# A nanobody against a Shewanella DUF3389 protein

The starting design is a 121-residue nanobody that sits across the strands and adjoining helical residues of its target, a DUF3389 domain-containing protein from Shewanella. All structures and effects described here are computed, and none rests on a binding measurement.

Target sequence: MVINFSQGKVILSQFEVQVRFNTSGITMYAMVEDIKFIDDALIMHADAGAVRWSLKLDSSEQIAMIREELGV

Starting nanobody: QVQLQESGGGVVGPGGSLRLACAFSGRTDDLDFIAWFRQTPGEERDFVAAIELDTGSPSYGDFVEGRFTITRDNAKNTVNLQMNFLKPEDTADYYCAAINLKSSGNAFQYWGQGTQVTVSS

Co-folded model of the target and the binder:
Amino acid sequence: MVINFSQGKVILSQFEVQVRFNTSGITMYAMVEDIKFIDDALIMHADAGAVRWSLKLDSSEQIAMIREELGV
Amino acid sequence: QVQLQESGGGVVGPGGSLRLACAFSGRTDDLDFIAWFRQTPGEERDFVAAIELDTGSPSYGDFVEGRFTITRDNAKNTVNLQMNFLKPEDTADYYCAAINLKSSGNAFQYWGQGTQVTVSS
């Protein structure tokens, strides 16, 4: 499943999340088990120990769609 | 426990600037984010800004529109919110909040008492 947002797209699969940005060649990866949300700040946070990233999304609707797809 | 104490609120004219500070203390080793929220009477809290403590990476609510800057002072265990080009719509109680993602659900756990910002025309 692909979710578009203002800076690019979030690509959801059974086991992992990818984020691709519109203007750079950067792709961020995380396993679903390493994803947490801060709903009232619209932040998706990934922490796999050595690699950590945060992404602010545009709306609560986007957060809800991602959470439902991941089952979290 | 984590303790949060806000300061820097006050009264300013439109277009003015204020700098809020949030001092955090107690069991702070596992905190991941500190954020600012604001609330007007009868309304829900609005997200203003957040900062990831170990990287300094900021996030902002859409209404901020580049007017506010959140930073961490690594030497003082404080997070600051520089607010520029203030509008009457920015009048609210401003709250500092903190979250430990390892022990929390999906919401900020620790809250300060708030500091009032008034932008009078």

Numbering runs sequentially along each chain, with no antibody scheme applied. The nanobody gathers F33 of CDR1 and I99, L101 and F108 of CDR3 around target I38, while CDR3 hydrogen-bonds to target K36 and D39. Its framework residues F37 and F47 rest on target D40 and A41, respectively. Salt bridges join binder D54 to target R52 and binder D62 to target K56. Each variant is built on the best design so far, the baseline, and compared with it.

1. K102V+N106P changes two CDR3 residues: K102 grazes target K36, and N106 lies against target D39, their backbones hydrogen-bonded. The variant is predicted to bind far worse, and no reliable pose emerges. Proline lacks an amide hydrogen and restricts the backbone, which could disrupt that pairing, although the valine may contribute.

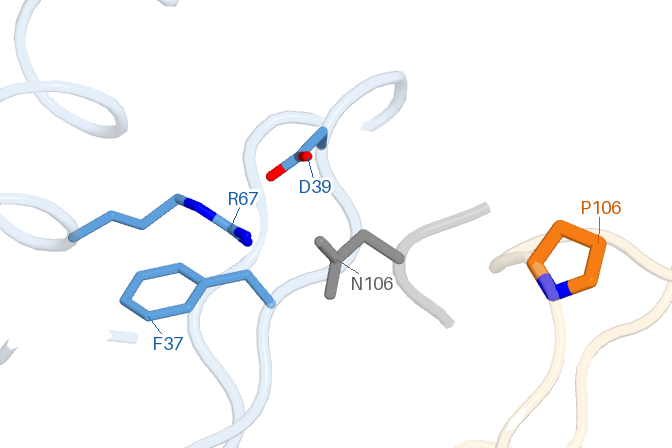
N106P overlaid on the baseline pose near target F37, D39 and R67, with the old side chain gray, the new one orange and target residues blue. The close-ups each come from a single predicted structure, whose polar contacts are dashed; the description keeps to bonds found in a majority of the models.

2. A50Q+N106E replaces a CDR2 alanine that just reaches target I43, along with the asparagine paired with target D39. The combination is expected to reduce affinity sharply. The nanobody cannot be placed with confidence, but a glutamate beside the acidic D39 is a plausible liability.

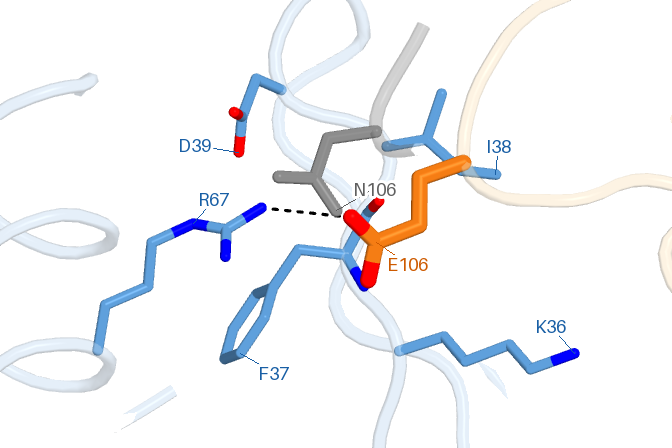
N106E beside target K36, F37, I38, D39 and R67.

3. In L101Y+N106Q, the same asparagine changes together with L101, which touches target I38 and H45 and makes a backbone hydrogen bond to target K36. Predicted binding is much worse, with no dependable pose. Tyrosine may be too bulky for the leucine's place, though its effect cannot be separated from the glutamine's.

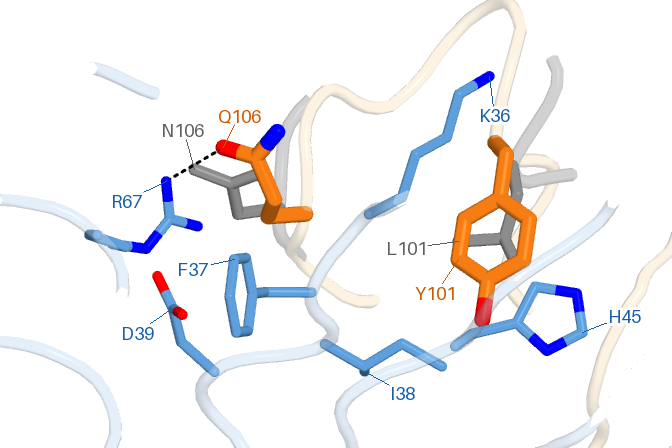
L101Y+N106Q with target K36, I38, D39, H45 and R67.

4. E52R+N106L reverses a CDR2 charge at the fringe of target H45, R52 and S54, and puts leucine at the position facing target D39. This variant is predicted to bind far worse, and its placement is uncertain. Repulsion between the new arginine and target R52 is one possible cause.

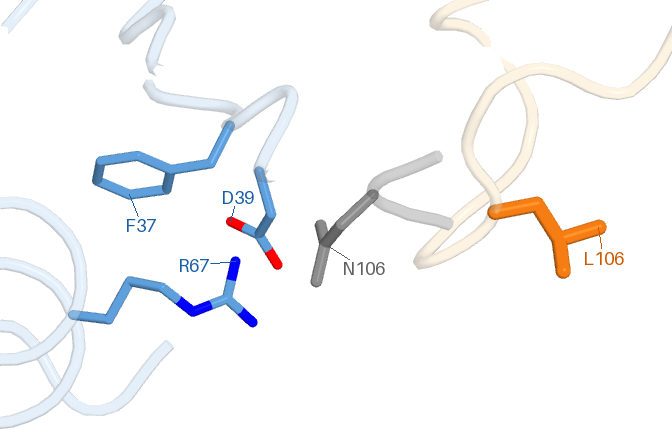
N106L overlaid on the baseline pose near target F37, D39 and R67.

5. A50W+D54Q enlarges the alanine near target I43 and removes the CDR2 aspartate that bridges to target R52. Affinity is expected to stay about the same, so the starting design remains the baseline. W50 lies against target I43 and K56 and hydrogen-bonds to the backbone of A41, while Q54 makes no lasting contact. Binder D32 takes up a bridge to R52, but N106 lets go of target D39, so gains and losses may cancel.

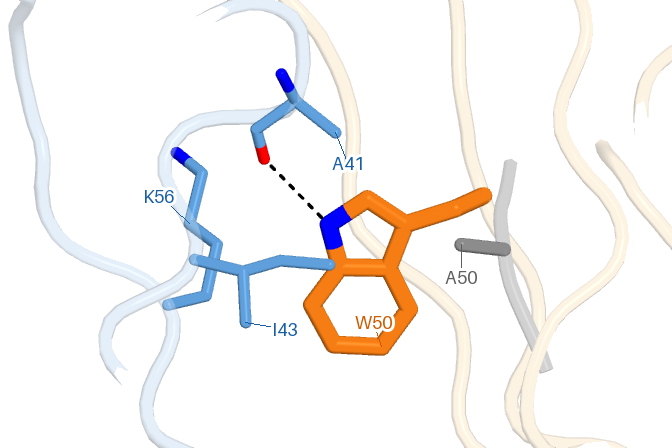
A50W among target A41, I43 and K56.

6. L101R+K102D puts a positive charge in place of the leucine on target I38 and H45, and a negative one in place of the lysine skimming target K36. A large reduction in affinity is expected. With no trustworthy pose to inspect, a reasonable guess is that arginine suits the nonpolar surface of I38 poorly.

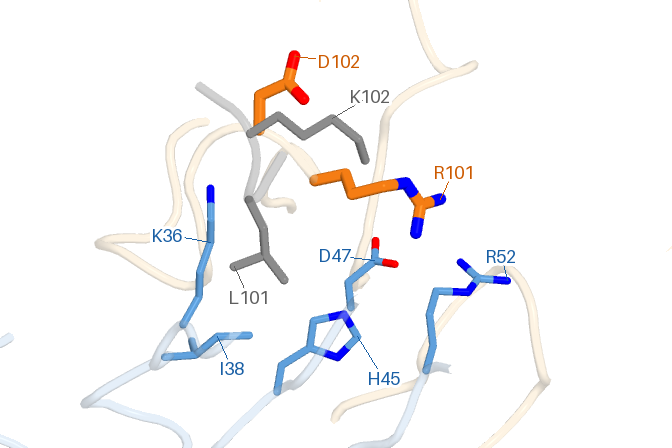
L101R+K102D overlaid on the baseline pose near target K36, I38, H45, D47 and R52.

7. F33V+D54R shrinks the CDR1 side chain covering target I38 and I43 and reverses the charge paired with target R52. The variant is predicted to bind worse, and its pose is unresolved. Lost nonpolar contact and repulsion between arginines could both contribute.

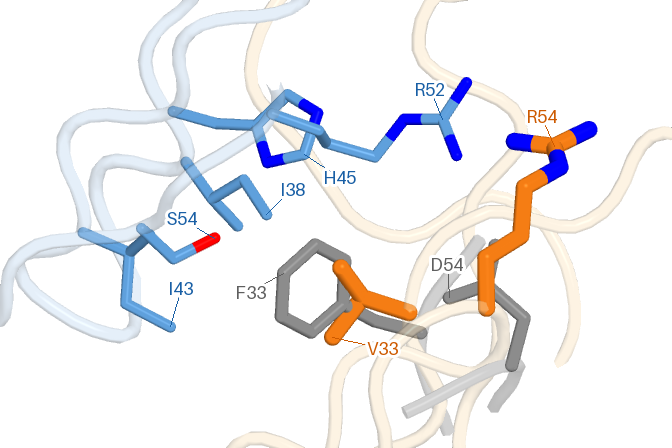
F33V+D54R with target I38, I43, H45, R52 and S54.

8. E52D+G105K alters two marginal contacts: E52 brushes target H45, R52 and S54, and G105 in CDR3 brushes target F37. The pair is expected to enhance affinity and becomes the baseline. Binder D52 and D32 now form salt bridges with target R52, while K105 still scarcely meets the target. Binder F47 replaces S59 against target K56, and F33 leaves target I43. The shorter acid probably presents its charge better to R52, although neither substitution is tested alone.

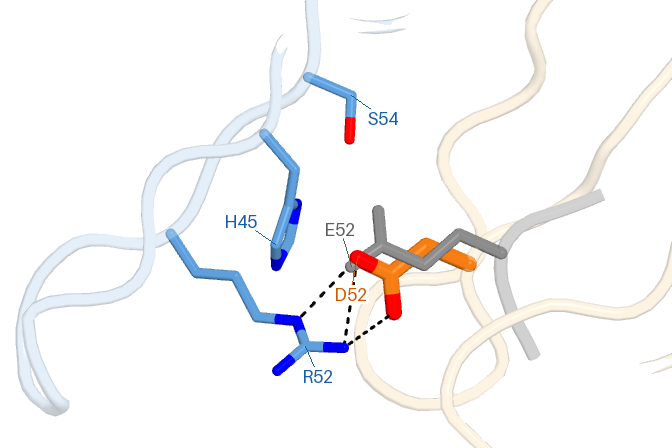
E52D beside target H45, R52 and S54.

9. F33S+D52E removes the ring now resting on target I38, H45 and S54 and returns the aspartate bridging target R52 to glutamate. The result is predicted to bind much worse, without a well-defined pose. It plausibly weakens the nonpolar centre and the neighbouring charge pairing at once.

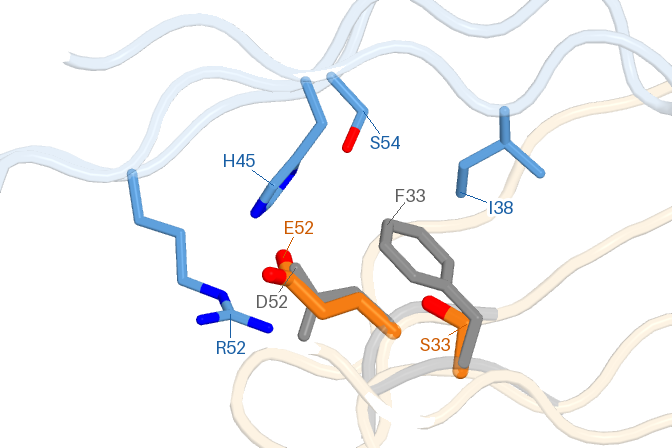
F33S+D52E overlaid on the baseline pose near target I38, H45, R52 and S54.

10. L101K+F108N puts polar side chains at two CDR3 positions that cover target I38 and make backbone hydrogen bonds to target K36 and D40, respectively. This is expected to reduce affinity greatly. The nanobody adopts a different pose, in which K101 has no stable partner and N108 touches and hydrogen-bonds to D40. The nonpolar cover over I38 seems to help set the original orientation.

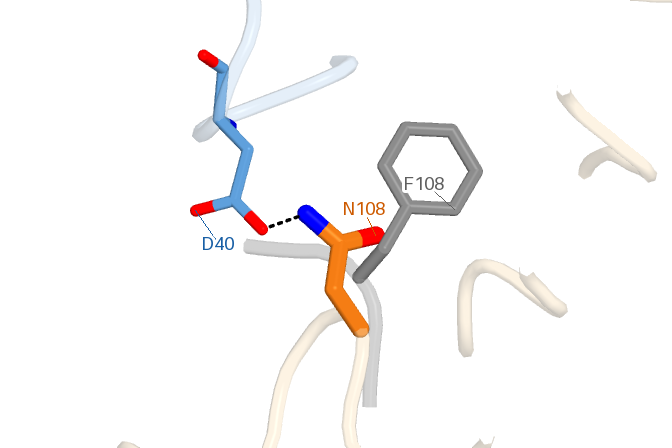
F108N beside target D40, with the baseline binder overlaid on the variant's pose.

11. F33W+N106R enlarges both the ring on target I38, H45 and S54 and the residue whose backbone pairs with target D39. Binding is predicted to be worse. W33 reaches target I43 and hydrogen-bonds to H45, while R106 keeps the backbone pairing and adds a salt bridge to D39. However, R106 also approaches the positive target R67, and binder F108 loses its backbone hydrogen bond to target D40. These costs may outweigh the added contacts.

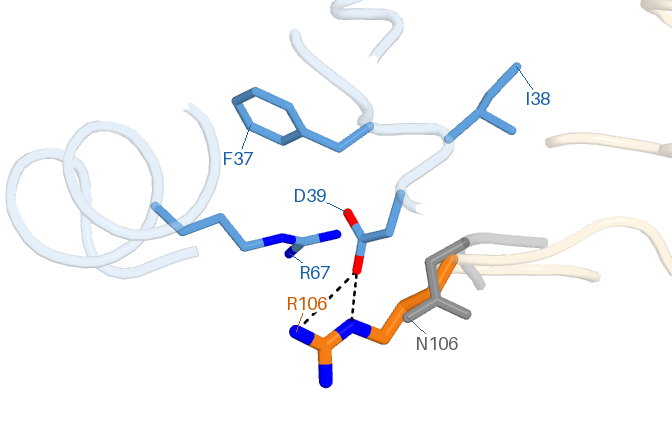
N106R with target F37, I38, D39 and R67.

12. D32Y+N106R combines that same arginine opposite target D39 with replacement of the CDR1 aspartate bridging target R52. The variant is predicted to bind far worse and finds no convincing pose. Since the drop exceeds that of the other N106R variant, losing the acid at binder position 32 may be costly.

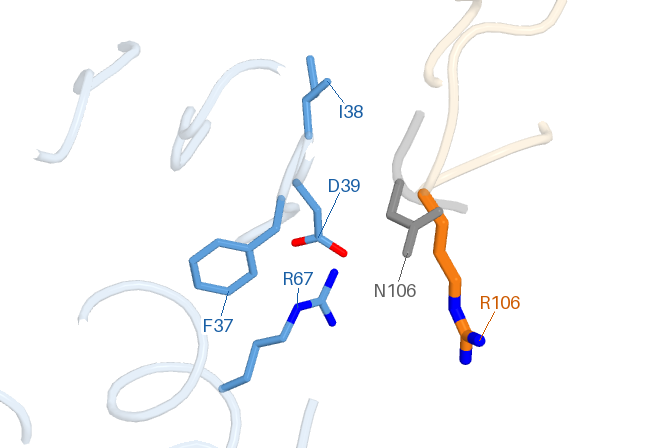
N106R, from D32Y+N106R, near target F37, I38, D39 and R67.

13. N106G+A107R strips the side chain from the residue paired with target D39 and lengthens its neighbour, which only grazes target D40. The substitutions are expected to enhance affinity, and both are carried forward. G106 makes backbone-to-backbone hydrogen bonds with D39 and D40, and binder R107 and F108 settle against D40, although L101 loses its hydrogen bond to target K36. Glycine may let the loop fit more closely, and arginine may suit the acidic surroundings; their shares are unknown.

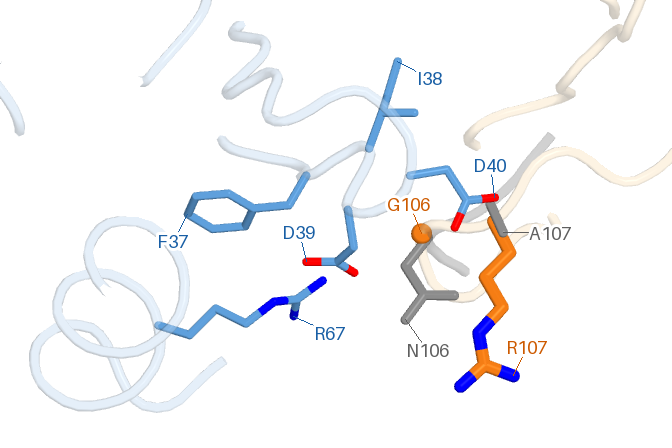
N106G+A107R beside target F37, I38, D39, D40 and R67.

14. L101M+F108G exchanges the leucine on target I38 and H45 and removes the ring lying on target I38 and D40. A steep reduction in affinity is predicted. M101 spreads over target K36, F37, I38 and H45 and restores the backbone hydrogen bond to K36, but G108 has no persistent contact. Binder D32 also comes near the like-charged target D47. The vacancy at 108 is the likeliest cause, though it is not isolated.

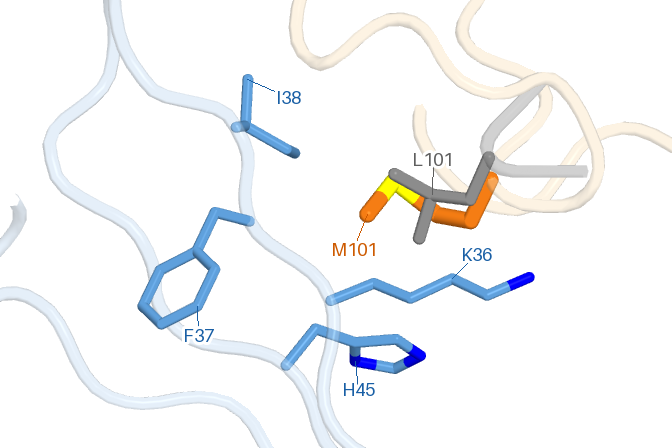
L101M with target K36, F37, I38 and H45.

15. F33M+F108L trades two rings for aliphatic chains, one on target I38 and H45, the other on target I38 and D40. This variant is predicted to bind worse. M33 retains only I38, L108 makes glancing contact and lacks the backbone hydrogen bond to D40, and binder R107 leaves D40 too. Nonpolar character alone appears insufficient without a matching shape.

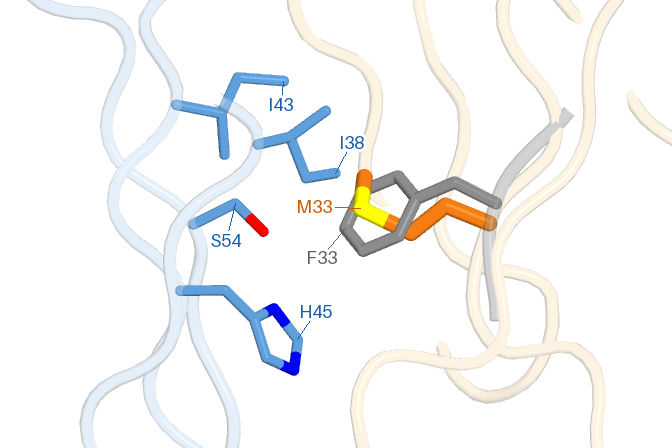
F33M near target I38, I43, H45 and S54.

16. L101Y+F108V places a larger residue over target I38 and H45 and a smaller, branched one over target I38 and D40. Together they are expected to reduce affinity severely, and the binding geometry is left uncertain. Both variants containing Y101 fare badly, consistent with crowding, but valine may also be too short at 108.

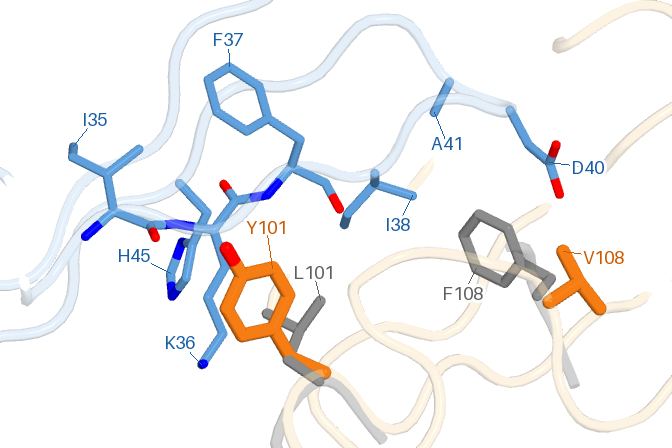
L101Y+F108V overlaid on the baseline pose near target K36, I38, D40, A41 and H45.

17. T55R+L101I changes a CDR2 threonine resting on target R52 and swaps the leucine on target I38 and H45 for its isomer. Predicted binding is essentially unchanged, and the baseline stays. I101 preserves those contacts and adds target K36. R55 hydrogen-bonds to the backbone of target G49 but lies against the like-charged R52, which may offset the gain.

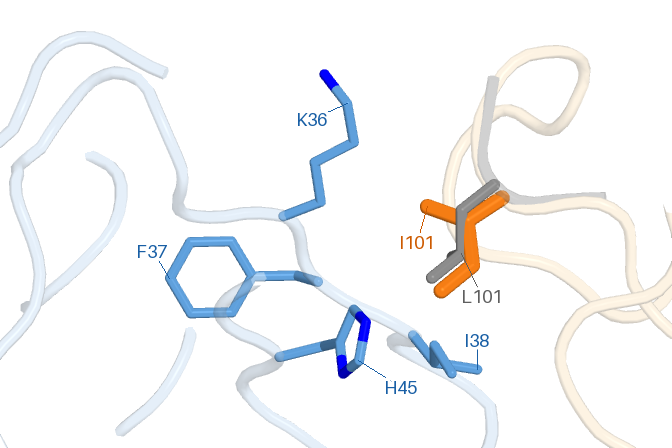
L101I beside target K36, F37, I38 and H45.

18. D54I+F108M replaces an aspartate salt-bridged to target R52 and the phenylalanine that covers target I38 and D40, with a backbone hydrogen bond to the latter. The variant is predicted to bind better and becomes the baseline. I54 lies against R52 without the bridge, and M108 keeps the hydrogen bond but not the ring's packing. Elsewhere, binder L101 gains contact with target K36, and K105 makes a backbone hydrogen bond to target R67. The substituted residues' own contacts do not explain the gain, which may come from CDR3 settling differently.

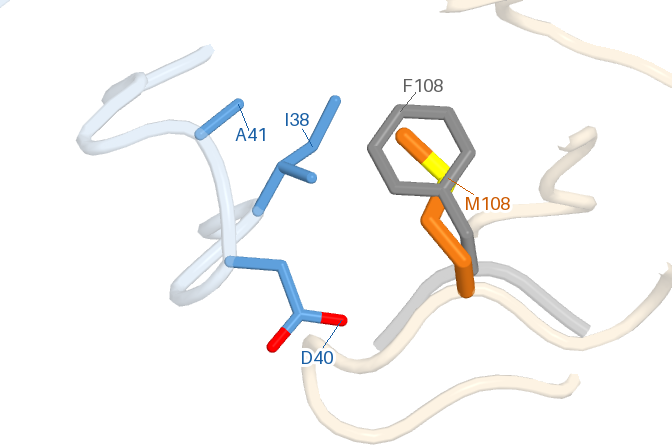
F108M near target I38, D40 and A41.

The best design overall carries E52D+D54I+G105K+N106G+A107R+F108M and is predicted to bind far better than the starting nanobody, with a confidently modelled interface.

Final nanobody: QVQLQESGGGVVGPGGSLRLACAFSGRTDDLDFIAWFRQTPGEERDFVAAIDLITGSPSYGDFVEGRFTITRDNAKNTVNLQMNFLKPEDTADYYCAAINLKSSKGRMQYWGQGTQVTVSS

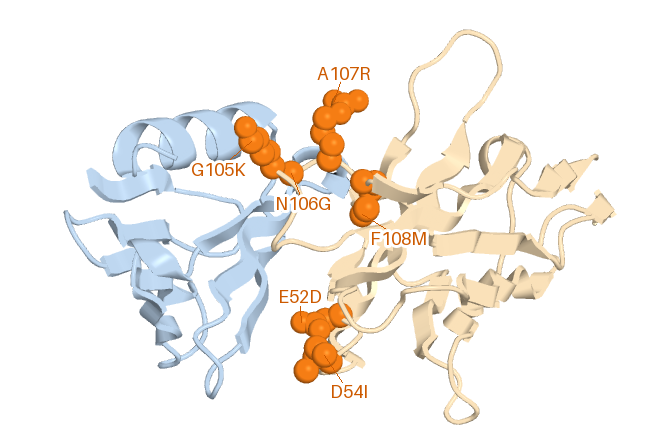
The final complex, with the target pale blue, the binder pale orange and side chains that differ from the start shown as orange spheres.

Against this target, the predictions favor a nonpolar cover over I38 and H45, with acids alongside to meet R52 and K56. Binder F33, I99 and L101 supply the cover. Phenylalanine is preferred at 33, and leucine or perhaps isoleucine at 101. Aspartates at binder 32 and 52 pair with target R52, and with those in place, position 54 can be nonpolar. Binder D62 pairs with target K56, while framework F37 and F47 rest on target D40 and A41.

Along target D39, D40 and R67, the predictions favor backbone hydrogen bonds from binder 105, 106 and 108, best achieved here with K105, G106, R107 and M108; phenylalanine also serves at 108. They disfavor proline or longer side chains at binder 106, charged or aromatic residues at 101, small or polar residues at 108, and loss of the acids at 32 and 52. Added positive charge beside target R52 brings no predicted benefit. Because the substitutions all come in pairs, these preferences for individual positions remain inferences.